The target is GDP-mannose mannosyl hydrolase from Nitrososphaerota.

Target sequence: MFEERRAVAAASALVEREGAVLLVKRGRMPARGKWSLPGGAVRWEEPIRNAVVREVLEETGVLIEVGQVLDVVDVFYREGGQLLYHYVVVCFAGKYLRGDLKPGSDAEDARWVQTNDLRNYDITPTAWKVITRVLGIKQ

Starting minibinder sequence: MLTKKQIEIGEKGLDRIYDKQMELIKSDSKESQKKFDYVLDLFRIIYNALEFGGVNVELIEDEKVIDKHLDKVN

Backbone model:
Amino acid sequence: MFEERRAVAAASALVEREGAVLLVKRGRMPARGKWSLPGGAVRWEEPIRNAVVREVLEETGVLIEVGQVLDVVDVFYREGGQLLYHYVVVCFAGKYLRGDLKPGSDAEDARWVQTNDLRNYDITPTAWKVITRVLGIKQ
Amino acid sequence: MLTKKQIEIGEKGLDRIYDKQMELIKSDSKESQKKFDYVLDLFRIIYNALEFGGVNVELIEDEKVIDKHLDKVN
């Protein structure tokens, strides 16, 4: 039988401020309870650069200016041998503009985490790879 | 070179737009998304005018210009 499955376009942002990185604790599957970069799925008719601003604002209360593309990553989630989710995530550099942290309903928590403290957080593998590569941190 | 008044109007405008964006993200409707995109473009125009000094300053000449734009999304 024909079955059409499509990957979902998403965007995330690496936001630095005063030696810290903006992280969110996921409140939903996949990876519920783990920390990652703020971001989410691109909506229909939504420019991806607007999507990342919206998602960061929703999850953290932080408004950013979107910079360069830092990476494009695949996020796969499998259960019982079946692929349940495939996200194609465009990771952007984000410049802090405004806002104090106000974690949104989609994120369980949001924090500015000093670079030296990142290893104390259970960060998703895909987020960790981008963070360490961009910041020059040994894995 | 921006005047002190233009800077004050611009910075206040950015704060007002930020507050509107925080309001608009409470809904995921298509109408709220269109309004969010509209005011994000407005934010970017004002931010660039303040950052680069004198480019596209029409929005920061008179507080009423920003008022008219925000009225479109109220």

Every structure and binding outcome here is a prediction from modelling, not a measurement.

The first variant made the edit Asp28Asn in a binder loop, where the aspartate only grazed the target's Arg43. Introduced into this binder, it was predicted to be neutral for binding. The asparagine lay against Arg43 and hydrogen-bonded to it, but this contact apparently added little. The starting sequence remained the working design.

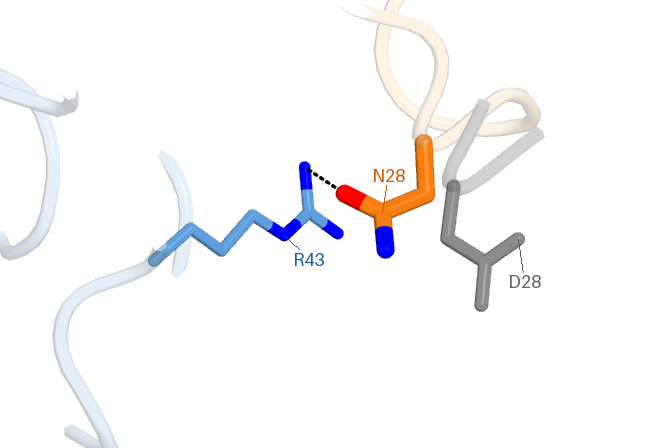
Asp28Asn beside target Arg43, with the old side chain in gray, the new one in orange and target residues in blue. Only one of the repeated predictions is pictured each time, with dashes for its possible hydrogen bonds; the text goes by what most predictions agree on, which may be fewer bonds.

Glu11Pro+Met22Leu changed the binder's first helix, where Glu11 formed a salt bridge with target Arg98 and Met22 rested on target Leu57 and Gly61. Predicted binding went down, and the pair was dropped. Pro11 scarcely reached Arg98, and Leu22 kept only Leu57. The lost salt bridge, proline's tendency to disturb helices or leucine's shorter reach could each have contributed.

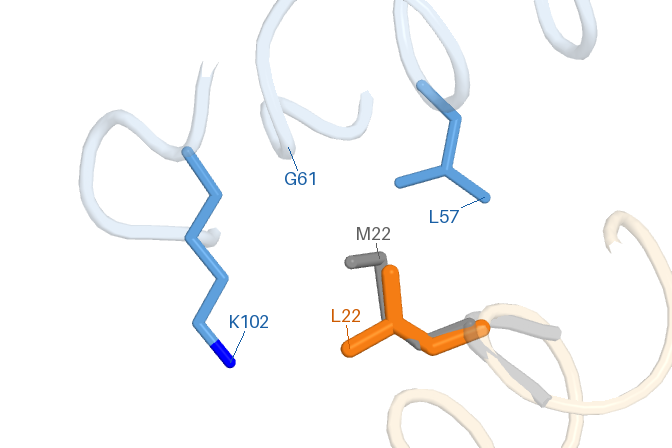
Met22Leu with target Leu57, Gly61 and Lys102.

Asp28Glu+Phe36Leu paired the loop position near target Arg43 with a second-helix residue whose ring covered Val53, Arg54 and Leu57 on a target helix. The computed verdict was reduced binding, so neither edit was kept. Glu28 gained a salt bridge to Arg43, but Leu36 held no steady contact. Losing the ring's broad nonpolar surface probably outweighed the new charge pair.

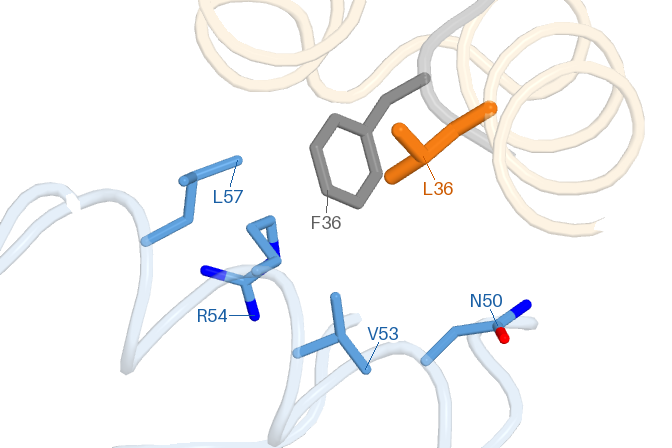
Phe36Leu with target Asn50, Val53, Arg54 and Leu57.

Ile25Asn replaced a first-helix side chain that lay against target Leu57 and Glu58. Its predicted effect was unfavorable for binding, and it was set aside. The asparagine hydrogen-bonded to the backbone of target Arg54 but gave up the isoleucine's packing. A polar group was probably a poor exchange for hydrocarbon next to Leu57.

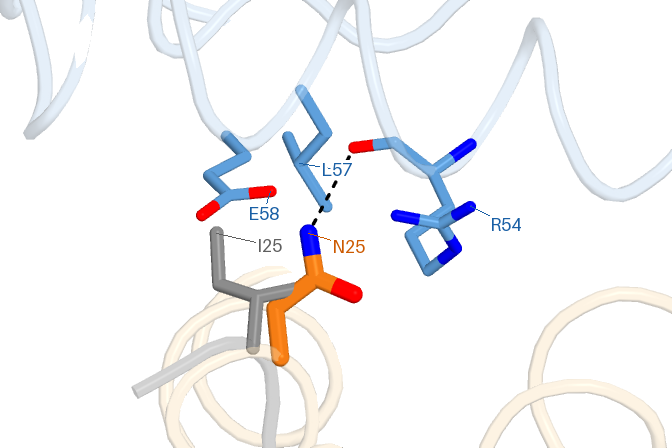
Ile25Asn with target Arg54, Leu57 and Glu58.

Asp37Asn altered a second-helix residue that hydrogen-bonded to target Asn50 while sitting near the like charge of target Glu46. In this binder, the edit was modelled as a neutral change for binding and was not adopted. Asn37 kept the hydrogen bond and removed the charge, suggesting that the repulsion had cost little.

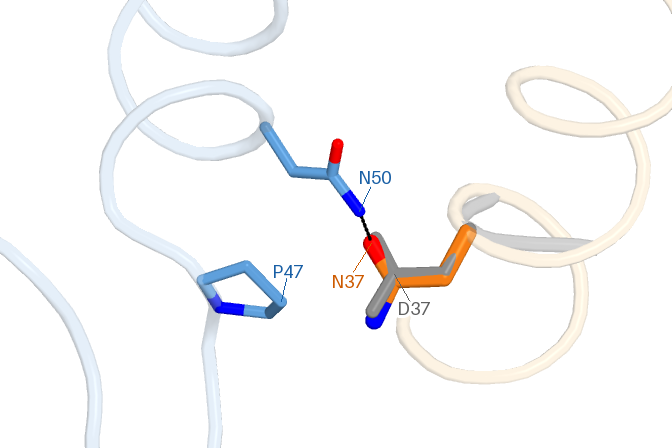
Asp37Asn with target Pro47 and Asn50.

Glu11Asn+Tyr18Lys changed Arg98's salt-bridge partner together with a first-helix tyrosine. That tyrosine touched target Leu57, Leu63, Arg98 and Gly99 and hydrogen-bonded to the Gly61 backbone. Predicted binding fell far below that of the working design, which stayed in place. The variant could not be positioned reliably on the target. Putting a positive lysine where a ring had fitted between leucines and an arginine was a plausible cause, though the Glu11 edit may have shared the blame.

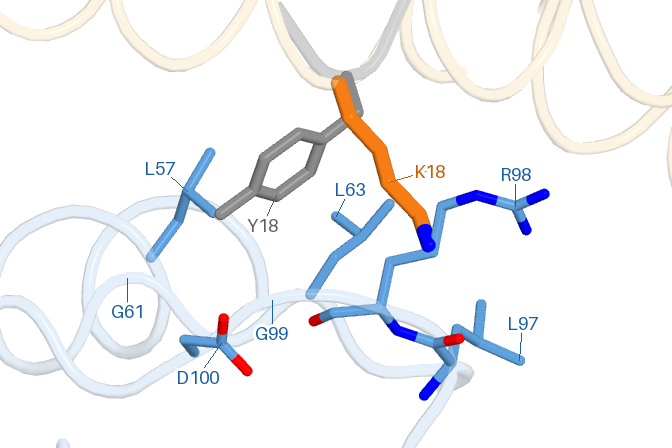
Tyr18Lys laid onto the earlier design's pose, with target Leu57, Gly61, Leu63, Arg98 and their neighbors.

Arg44Tyr changed a second-helix residue that hydrogen-bonded to target Asn50. The predicted verdict was improved binding, and this variant became the working design. The tyrosine packed against Glu65 and Leu97 on the target's strands and hydrogen-bonded to the Ile64 backbone. Elsewhere, binder Glu51 gained a salt bridge to target Lys95, while binder Met22 lost touch with Gly61. Tyrosine likely suited the site because its ring could cover nonpolar surface while its hydroxyl reached the backbone.

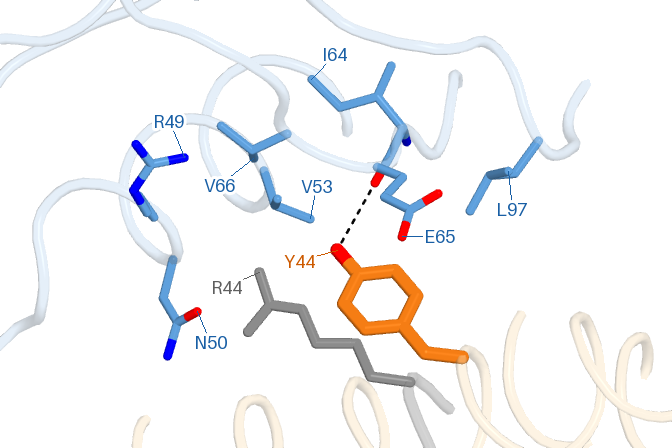
Arg44Tyr with target Asn50, Ile64, Glu65, Leu97 and their neighbors.

Tyr18Asp+Asp28Tyr edited the binder ring lying between target Leu57, Leu63 and Arg98, along with the loop residue now resting on target Arg43. The computed effect on binding was strongly unfavorable, and both edits were discarded. No dependable bound arrangement emerged. A short, charged aspartate probably could not replace the ring at position 18, although the bulkier loop residue was not tested separately.

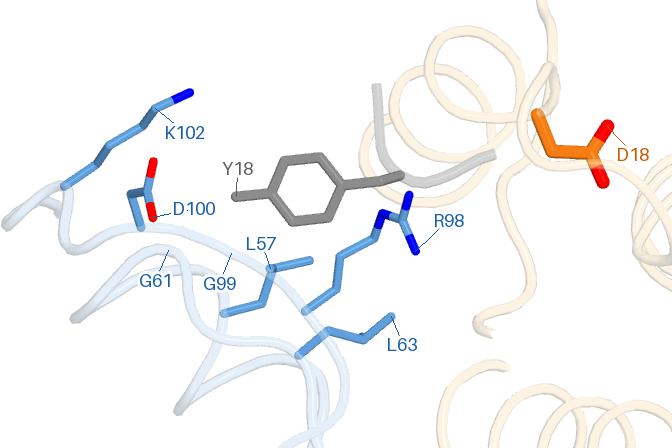
Tyr18Asp laid onto the earlier design's pose, with target Leu57, Gly61, Leu63, Arg98 and their neighbors.

Leu14Tyr enlarged a first-helix residue that leaned on target Arg98. Introduced alone, it was a large setback for predicted binding and was not kept. The model gave no trustworthy complex, so contacts could not explain the loss. One possibility is that the position needed a compact nonpolar side chain and had no room for a ring.

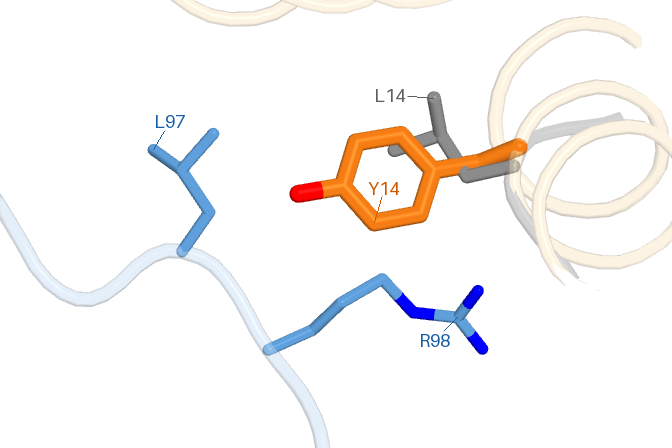
Leu14Tyr with target Leu97 and Arg98.

Tyr44Gln revisited the binder tyrosine that touched target Glu65, Leu97 and the Ile64 backbone. Modelled binding went down, so the working design retained Tyr44. Glutamine kept only the contact with Glu65, and binder Glu51's salt bridge to Lys95 disappeared. This supported the inference that the ring and hydroxyl offered something a flexible polar chain did not.

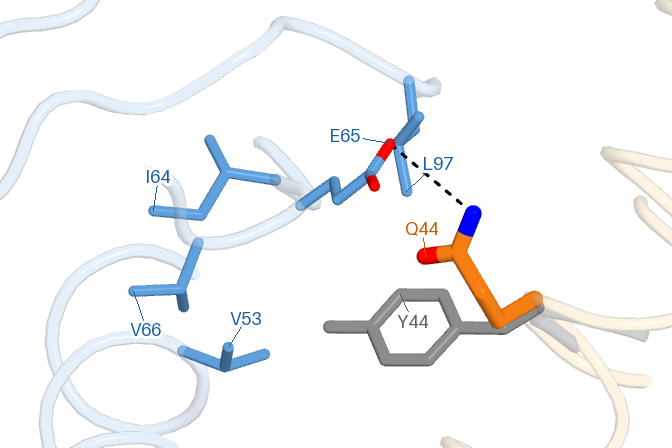
Tyr44Gln with target Val53, Ile64, Glu65, Val66 and Leu97.

Asp15Tyr+Gln21Leu changed the first helix, where Asp15 formed a salt bridge with target Arg98 and Gln21 touched target Leu63. The verdict was essentially unchanged predicted binding, and the pair was not carried forward. Tyr15 lay against Arg98 and Leu21 against Leu63, while the bridge from binder Glu51 to Lys95 was lost. Added nonpolar contact may have offset the missing charge pairs, or each edit may have mattered little.

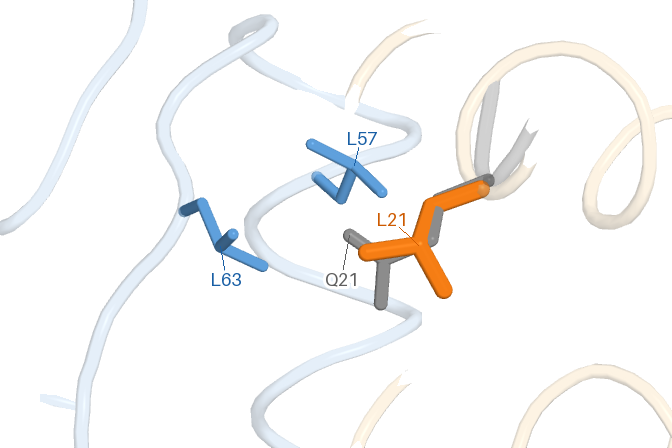
Gln21Leu with target Leu57 and Leu63.

Ile25Arg+Tyr47Val altered both binder helices: Ile25 had packed against target Leu57 and Glu58, and Tyr47 against target Leu97. The effect on predicted binding was severely unfavorable, leaving the working design as it was. The binder's placement became uncertain. A long, charged side chain near Leu57 and a much smaller one near Leu97 could both have weakened nonpolar packing.

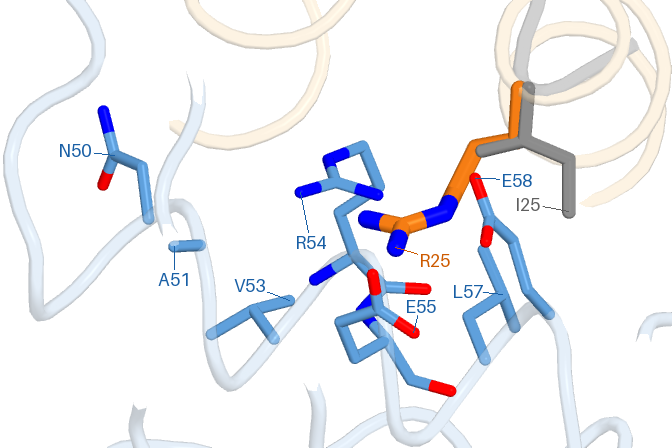
Ile25Arg laid onto the earlier design's pose, with target Arg54, Leu57, Glu58 and their neighbors.

Ile17Leu+Phe52Lys changed a residue in each binder helix, neither in steady contact with the target. Together they were a predicted improvement for binding, and both entered the working design. The new residues made no lasting target contact either. Binder Met22 regained Gly61 and binder Gln21 left Leu63, but these shifts did not explain the gain. An indirect effect on the binder's own fold was possible.

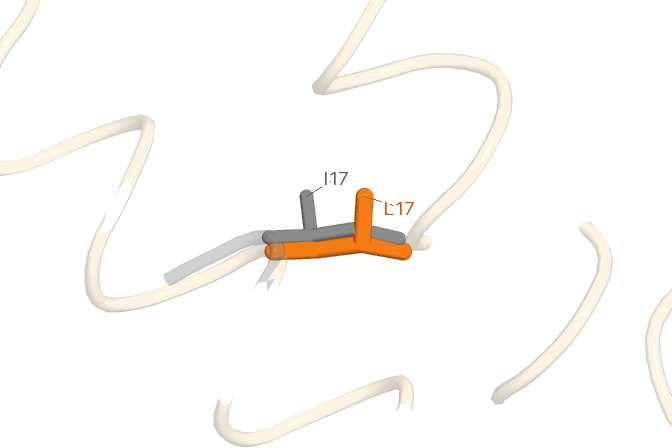
Ile17Leu on the binder, with no target residue close enough to be drawn.

Gln21Leu+Asp37Thr replaced a glutamine that now only brushed target Leu57 and the aspartate hydrogen-bonded to target Asn50. Computed binding went up, and the working design took both edits. Leu21 settled against target Leu63, a natural nonpolar match, while Thr37 preserved the hydrogen bond without a charge. Neither edit could be credited alone, especially as Gln21Leu had already appeared in a neutral pair and removing the charge with Asp37Asn had made little difference.

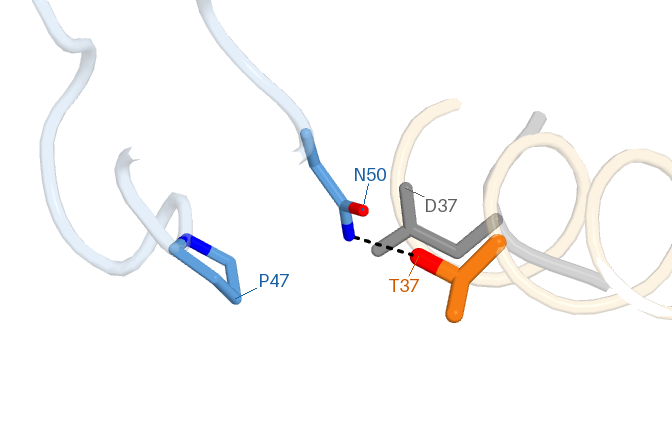
Asp37Thr with target Pro47 and Asn50.

Leu14Glu+Phe36Glu placed acids where binder Leu14 touched target Arg98 and binder Phe36 touched target Val53 and Arg54. The predicted verdict was sharply reduced binding, and the pair was rejected. No reliable complex was modelled. Although each acid replaced a residue beside an arginine, those positions probably needed nonpolar bulk against the arginine's long stem more than an opposite charge.

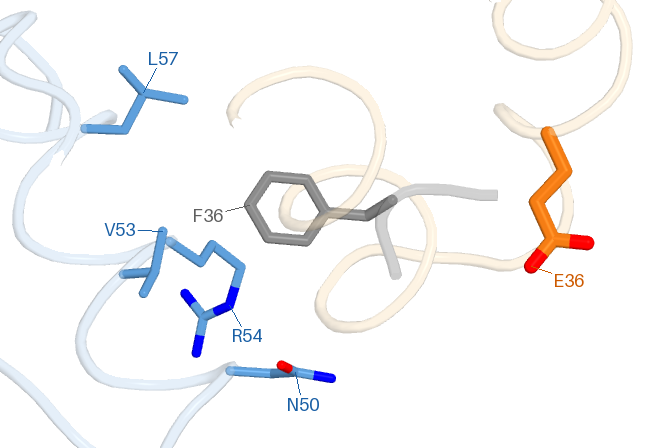
Phe36Glu laid onto the earlier design's pose, with target Asn50, Val53, Arg54 and Leu57.

Tyr18Ile+Tyr44Glu replaced the binder tyrosines that hydrogen-bonded to the target backbone at Gly61 and Ile64 and packed on the surrounding surface. The modelled effect was unfavorable for binding, and neither edit was kept. Ile18 retained only Leu63 and Arg98, Glu44 had no steady partner, and binder Ile25 lost Leu57. New backbone hydrogen bonds to target Arg43 and Arg98 apparently did not compensate for the missing rings and hydroxyls.

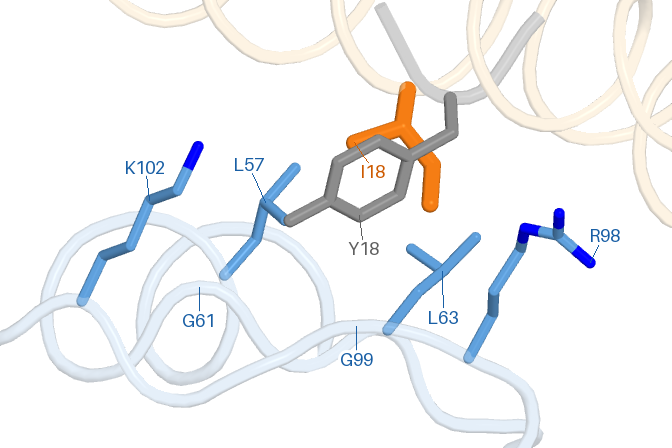
Tyr18Ile with target Leu57, Gly61, Leu63, Arg98, Gly99 and Lys102.

The best design overall carried Ile17Leu+Gln21Leu+Asp37Thr+Arg44Tyr+Phe52Lys. It was predicted to bind far better than the starting design, with a confidently modelled interface.

Final sequence: MLTKKQIEIGEKGLDRLYDKLMELIKSDSKESQKKFTYVLDLFYIIYNALEKGGVNVELIEDEKVIDKHLDKVN

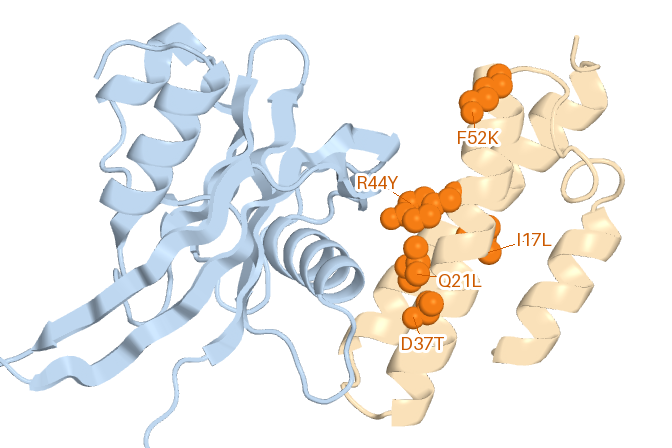
The whole final complex, with the target in pale blue, the binder in pale orange and side chains that differ from the start as orange spheres.

For this target, the predictions favored nonpolar coverage of Val53, Leu57, Leu63, Leu97 and the stems of Arg54 and Arg98. The clearest binder preferences, each tested by a single edit, were leucine at 14, isoleucine at 25 and tyrosine at 44, where a ring and a backbone hydrogen bond worked together. Paired edits also pointed to keeping tyrosine at 18 and aromatic rings at 36 and 47. Binder Met22, Leu40 and Phe43 completed the nonpolar face, though the last two were never varied. Leucine at 21 and threonine at 37 were favored as a pair, as were leucine at 17 and lysine at 52 outside the interface.

Around that face, binder Glu11 and Asp15 paired with target Arg98, binder Lys30 with target Glu45, and binder Glu51 with target Lys95, though extra polar contacts did not reliably raise predicted binding. The predictions argued against enlarging Leu14 to tyrosine, shrinking the aromatic residues, or putting charges at binder positions 14, 18, 25, 36 and 44, even beside an oppositely charged target residue.